# Side chains at the interface of a minibinder and an Rrf2 regulator

The target is an Rrf2 family transcriptional regulator.

Target sequence: MEFGMKRVMASVQAIAALNAISAGAPVPLAAISKESNLSVSYLEQIFSQLRRGKLVSSQKGPGGGYKLRAGDISVSEVIRAVSRIPKNTAFDPVLKALDSVLVSQLTKKDSRQ

Starting binder sequence: PGPEEKREIERTLDFFMDMTAVVVQHNAFRAAIAAYYYFYLAFKSIGAEEGARRAREAREEAMRLFAEWEAAQ

This is the structural model for those sequences.
Amino acid sequence: MEFGMKRVMASVQAIAALNAISAGAPVPLAAISKESNLSVSYLEQIFSQLRRGKLVSSQKGPGGGYKLRAGDISVSEVIRAVSRIPKNTAFDPVLKALDSVLVSQLTKKDSRQ
Amino acid sequence: PGPEEKREIERTLDFFMDMTAVVVQHNAFRAAIAAYYYFYLAFKSIGAEEGARRAREAREEAMRLFAEWEAAQ
Repeated sequence: MEFGMKRVMASVQAIAALNAISAGAPVPLAAISKESNLSVSYLEQIFSQLRRGKLVSSQKGPGGGYKLRAGDISVSEVIRAVSRIPKNTAFDPVLKALDSVLVSQLTKKDSRQ
Repeated sequence: PGPEEKREIERTLDFFMDMTAVVVQHNAFRAAIAAYYYFYLAFKSIGAEEGARRAREAREEAMRLFAEWEAAQ
């Protein structure tokens, strides 16, 4: 299988950590690593995929790091970024159904939605 | 789709079934109920009757859990 639940859930955790720390400035991976309890090496892989999927942007050099895209991020967007879904129109409505599920909903302990 | 393509589609739908079960665990019931309907249709479209049955049953279970969750609020 070219995609897995572990990578999707780790990506959700990484996004949640970045969101919790961010104050409008980029956040270095070391800080995200500490907040998420994921290794810097693993986060490098995840954030490379998220950046390619345009869910985050990066800034190089001192004071650099990652910054979340403006607006909410859905589970389907994360799946598309970190997983390799075979091309088939049967999956379009499946991904669309998951568009309404936000990453923030999967990281709350008590969802009142 | 040939037999190999059908198996790949089924494996991909199984991944989405697993992801949707996590969505249910986090109380996003309306999205899960909608997703299971589309999984049902996708399984049916390729003649995957066991997958379609699993999707229908998961949708029914999510509906029951949603009703219980609402009653507890």

Every structure and outcome here is a computational prediction, and none has been measured.

## The first helix and the loop beyond it

Binder E8, in the first helix, rests against target P86. Does E8Q give better predicted affinity than the starting design, our template? No, far poorer. The variant has no reliable pose, so its contacts cannot explain the loss. Glutamine is close to glutamate in size, which suggests that the negative charge matters.

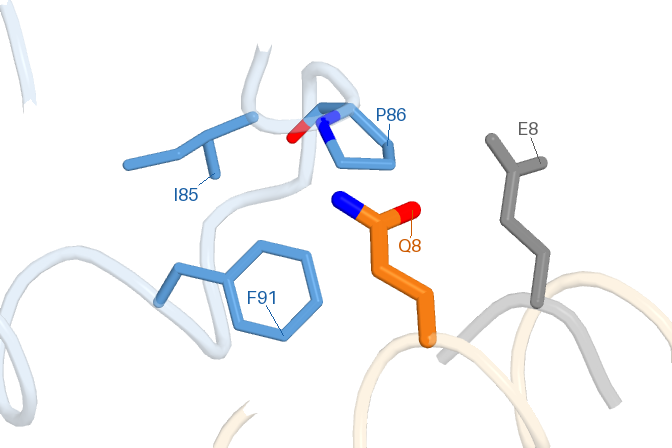
E8Q is laid onto the template's pose near target I85, P86 and F91, with the old side chain gray, the new one orange and target residues blue. Only one of the repeated predictions is pictured each time, with dashes for its possible hydrogen bonds; the discussion ignores those that don't recur across predictions.

At the end of that helix, binder H26 touches target L106 and hydrogen-bonds to its backbone. Would H26N be preferred over the template? No, the template is predicted to bind far better, and the variant cannot be placed with confidence. Asparagine can form hydrogen bonds too, but may lack the ring's reach and packing surface.

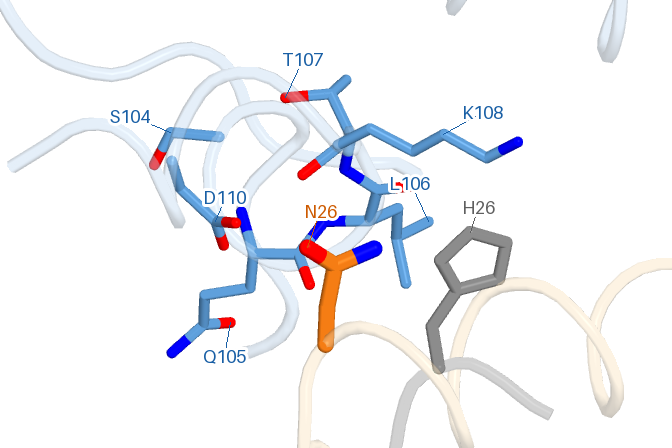
H26N is shown with target Q105, L106, T107 and K108.

Binder D18, also in the first helix, lies against target M5. Does D18A improve complementarity? No, modelled binding worsens sharply, and no dependable pose emerges. Alanine favors helices, but that apparently cannot make up for losing the carboxylate or its contact with the target.

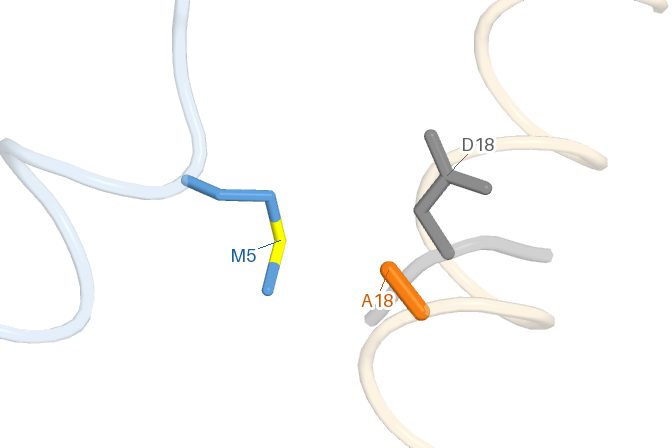
D18A is overlaid on the template's pose beside target M5.

Return to binder H26 and its bond to the backbone of target L106. Does H26R bring better affinity? No, predicted affinity is much poorer, with the binder's placement uncertain. Arginine has hydrogen-bond donors to spare, but its length and charge may not suit this spot.

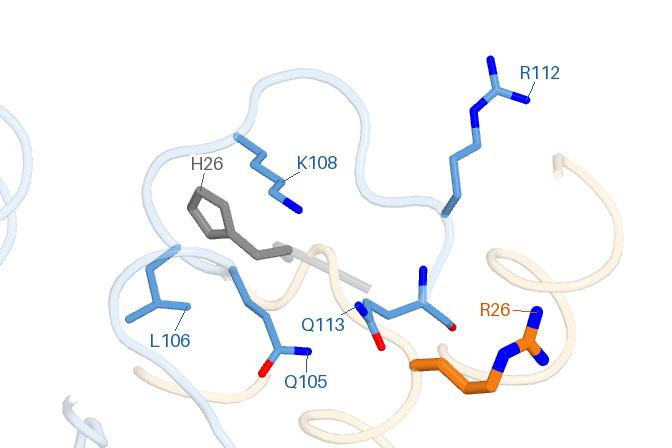
H26R is laid onto the template's pose near target Q105, L106, K108 and R112.

In the following loop, binder A28 just grazes target V101 and Q105. Would A28V be preferred for engaging the target? No, the template is expected to bind far better. There is no trustworthy pose to inspect, though a branched side chain could crowd the target or strain the turn.

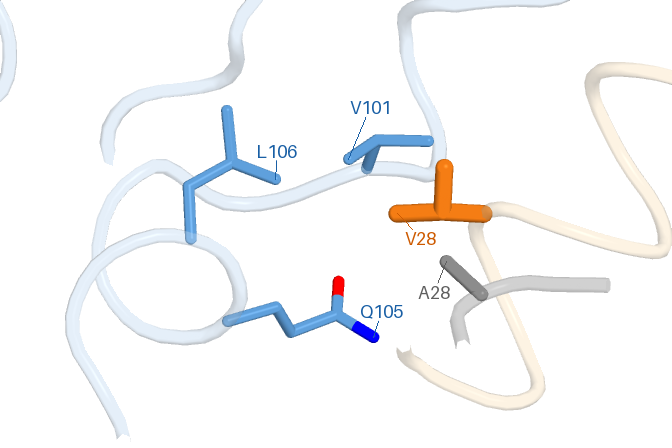
A28V is overlaid on the template's pose beside target V101, Q105 and L106.

## The second and third helices

Binder Y38, in the second helix, sits against target P93. Does Y38H improve the fit? Yes, predicted binding improves, and this variant becomes the template. Histidine still meets the same proline, so the contacts do not explain the gain. Perhaps a smaller ring is more easily accommodated.

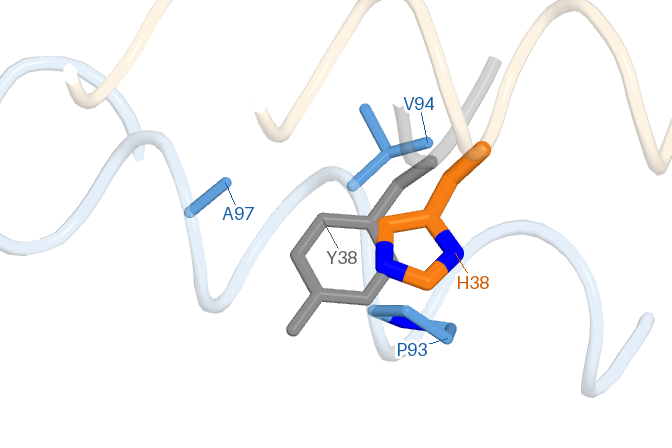
Y38H is shown with target P93, V94 and A97.

Earlier in that helix, binder A31 brushes target A97, S100 and V101. Does A31S give better affinity than the new template has? No, computed affinity is poorer. Serine hydrogen-bonds to the backbone of target S100, and binder F16 gains target F3. However, binder E8 and T12 lose target P86, and binder F15 loses target I79. The new bond seems not to repay the lost packing.

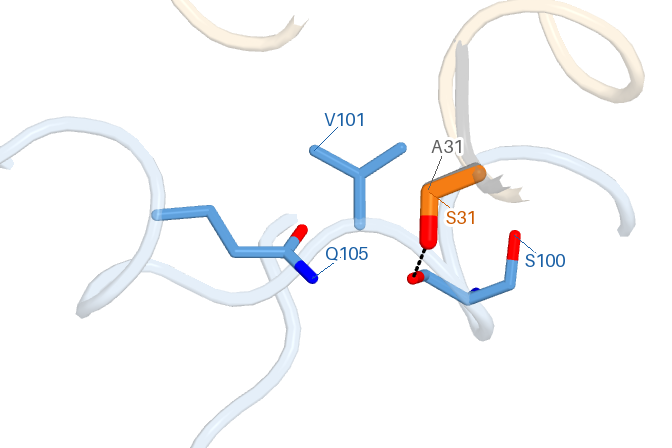
A31S is shown near target S100, V101 and Q105, with the old binder laid onto the new pose.

Binder W69, in the third helix, has no consistent contact with the target. Would W69L be preferred? No; neither is predicted to bind better, so tryptophan stays. Leucine finds no steady partner either, which probably explains why the replacement matters so little.

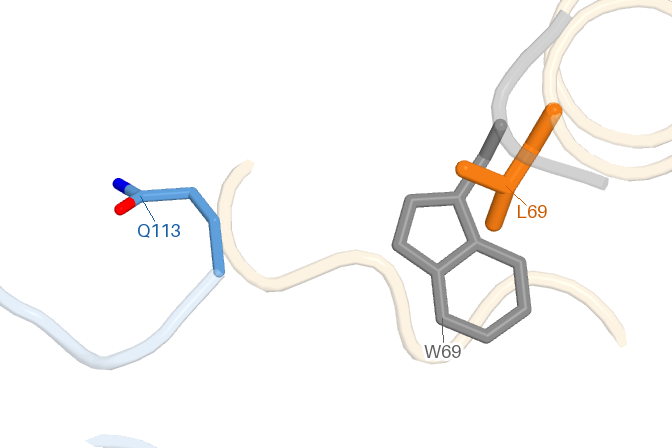
W69L is shown with target Q113.

## The hydrophobic face and its rim

In the first helix, binder F15 nestles among target F3, G4, M5, V8 and I79. Does F15W improve complementarity there? No, predicted binding worsens greatly. Tryptophan keeps only target G4 and I79, and binder M19 loses its own contact with I79. The larger ring probably cannot settle where phenylalanine does.

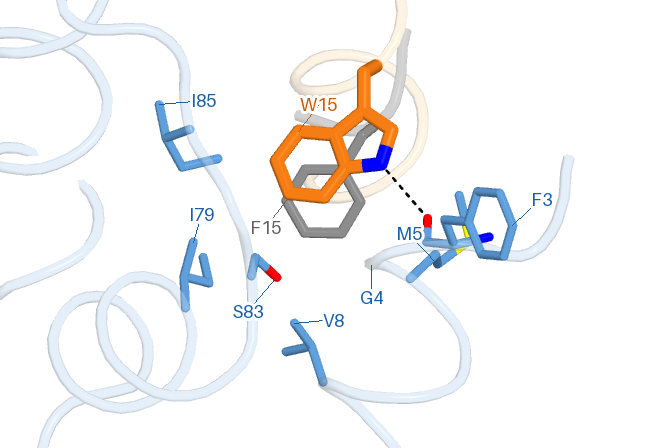
F15W is shown among target F3, G4, M5, V8 and I79.

In the present template, binder H26 still touches target L106, but hydrogen-bonds to the backbone of target Q105. Does H26Y give better affinity? No, modelled affinity is far poorer, and no convincing pose appears. An aromatic ring alone seems insufficient, perhaps because tyrosine carries its polar group much farther out.

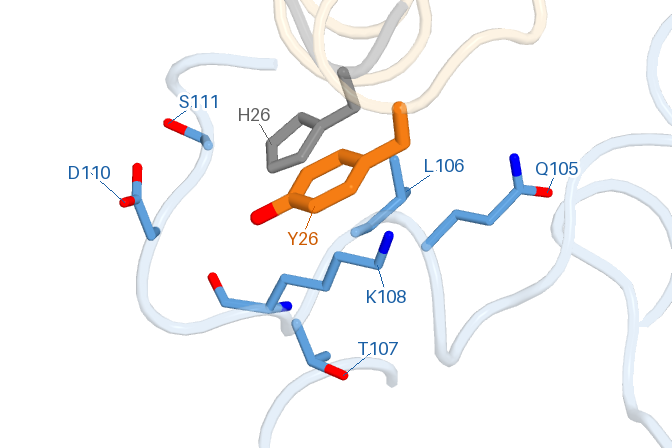
H26Y is laid onto the template's pose near target Q105, L106, K108 and S111.

The next step, H26S, puts a small hydroxyl side chain in place of the ring that meets target Q105 and L106. Would this variant be preferred? No, the template is predicted to bind much better. The pose shifts, and serine makes no lasting target contact, probably because it is too short.

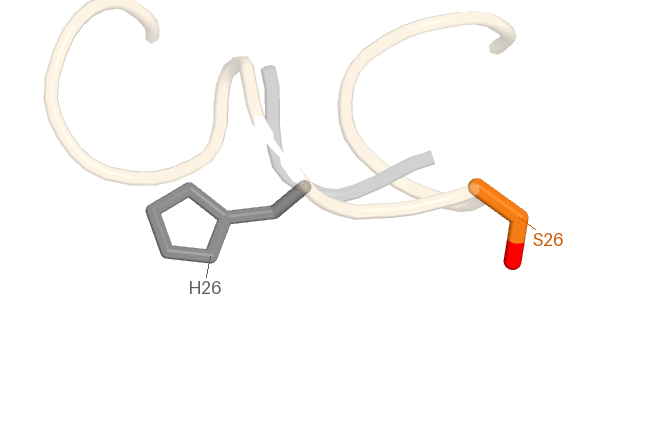
H26S is shown with the old binder laid onto the new pose and no target residue close enough to draw.

What about H26D, at the same contact with target Q105 and L106: does it improve the fit? No, computed binding falls steeply, leaving the pose unresolved. Aspartate normally cannot donate a hydrogen bond. Taken together, the replacements here suggest that histidine's shape and polarity are needed in combination.

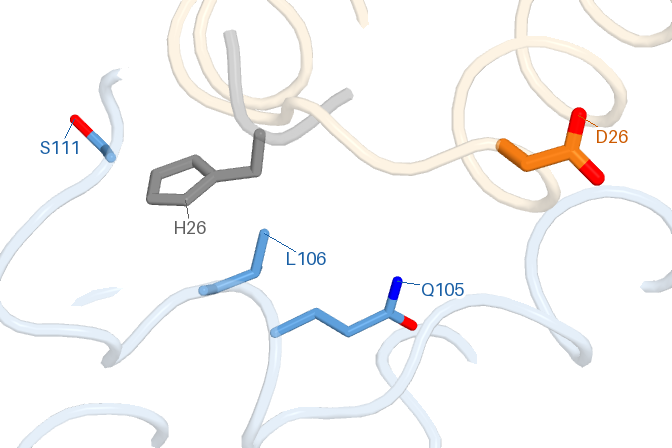
H26D is overlaid on the template's pose beside target Q105, L106 and S111.

Binder A35, in the second helix, only skims target V94 and A97. Does A35M give better affinity? No, predicted affinity is far poorer. Methionine reaches target L98, but binder F15 loses target I79. Added bulk here may disturb how the neighboring helix sits.

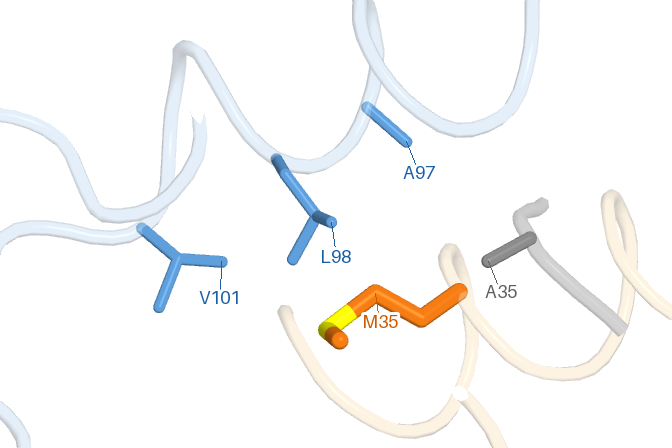
A35M is shown with target A97, L98 and V101.

Binder N27, in the loop, makes glancing contact with target R112. Would N27L be preferred over the template? No, the template is expected to bind far better. Without a credible pose the cause is unclear, but leucine may suit this turn less well than a polar residue does.

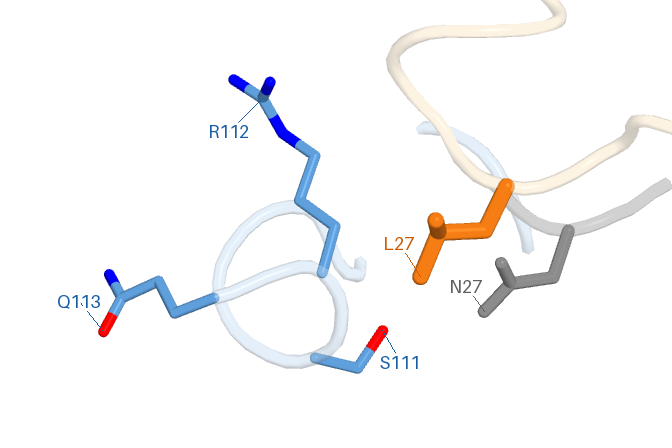
N27L is shown with target S111, R112 and Q113.

From the first helix, binder F16 reaches target I79, I85, F91, V94, L95 and L98. Does F16S improve complementarity? No, modelled binding becomes much worse, and the binder finds no reliable position. A small polar side chain would presumably leave this broad hydrophobic patch unfilled.

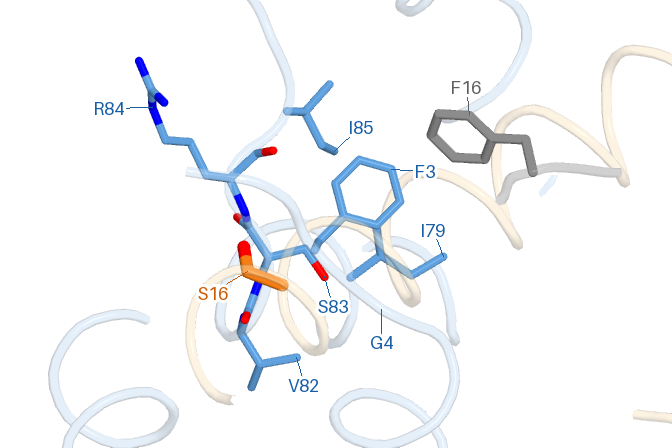
F16S is laid onto the template's pose near target F3, I79, V82 and I85.

Consider binder A35 again, with its light touch on target V94 and A97. Does A35T bring better affinity? No, computed affinity is poorer. Threonine only brushes target A97 and L98, and the pose shifts. Binder E8 and I9 now meet target F3, with E8 close to the like charge of target E2. Meanwhile, binder E8 and T12 lose target P86, and binder F15 loses target I79. As with methionine, there seems to be little room beyond alanine.

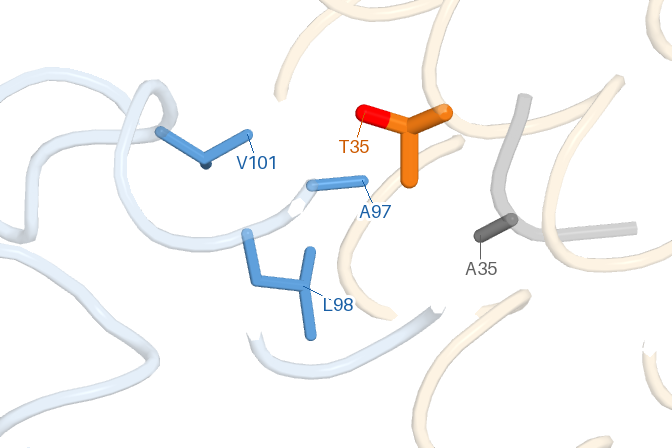
A35T is shown with target A97, L98 and V101.

Binder M19, in the first helix, lies against target M5, V75 and I79. Would M19V be preferred for engaging the target? Yes, it is predicted to bind better, and M19V joins Y38H in the template. Valine keeps target M5 and I79 while giving up V75, and binder F15 gains target I85. A compact side chain may let the nearby ring settle more fully.

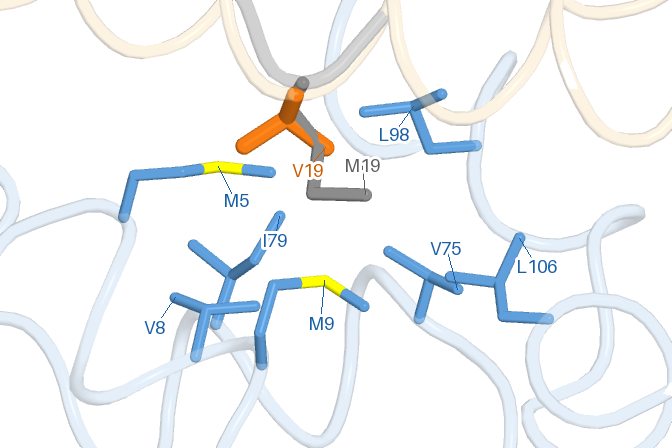
M19V is shown among target M5, V8, M9, V75 and I79.

Binder F39, in the second helix, leans on target V94. Does F39I improve complementarity? Yes, predicted binding improves greatly, and the replacement enters the template. Isoleucine retains target V94, while binder H38 now reaches V94 too and binder A35 meets target L98. Removing the bulky ring probably lets this helix lie closer to the target.

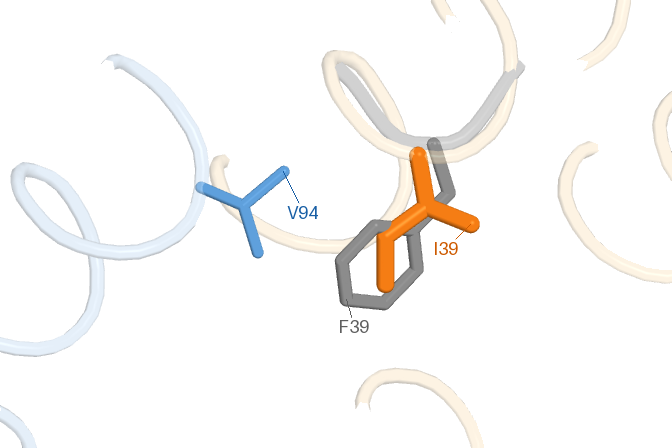
F39I is shown beside target V94.

In this template, the binder's loop residue N27 has no persistent target contact. Does N27H give better affinity? No, predicted affinity is about equal, so asparagine stays. Histidine makes no steady contact either. The contrast with leucine suggests that the turn prefers polar residues, although leucine was tried on an earlier template.

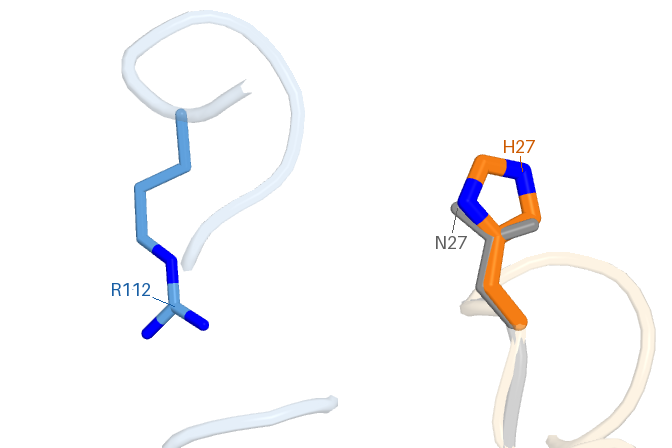
N27H is shown beside target R112.

## The whole interface

The best design in the series carries M19V+Y38H+F39I. It has a confidently modelled interface and is predicted to bind far better than the starting design.

Final binder sequence: PGPEEKREIERTLDFFMDVTAVVVQHNAFRAAIAAYYHIYLAFKSIGAEEGARRAREAREEAMRLFAEWEAAQ

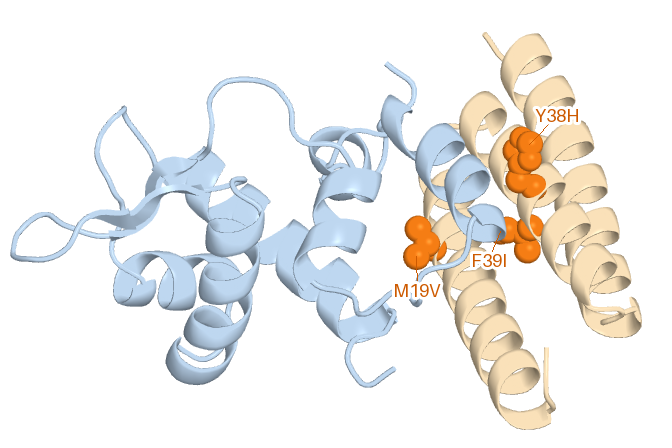
The final complex is shown with the target pale blue, the binder pale orange and the side chains that differ from the start as orange spheres.

So what does this target want? The predictions favor a hydrophobic face on the binder's first helix, built around F15 against target M5, V8, I79 and I85, and F16 against target I85, F91, V94 and L95. Beside those rings, they prefer valine to methionine at binder position 19. They also favor keeping the binder's acidic E8 and D18, and its H26 for packing and hydrogen bonding at target Q105 and L106.

On the binder's second helix, the predictions favor modest size: alanine at 31 and 35, histidine at 38 and isoleucine at 39, facing the target stretch from P93 to V101. In the binder's loop, they accept asparagine or histidine at 27 and prefer alanine to valine at 28.

They argue against enlarging binder F15 or A35, trading F16 for a small polar residue, replacing H26, or putting leucine at 27. A new contact appears to be worth little here if it unseats the first helix's packing.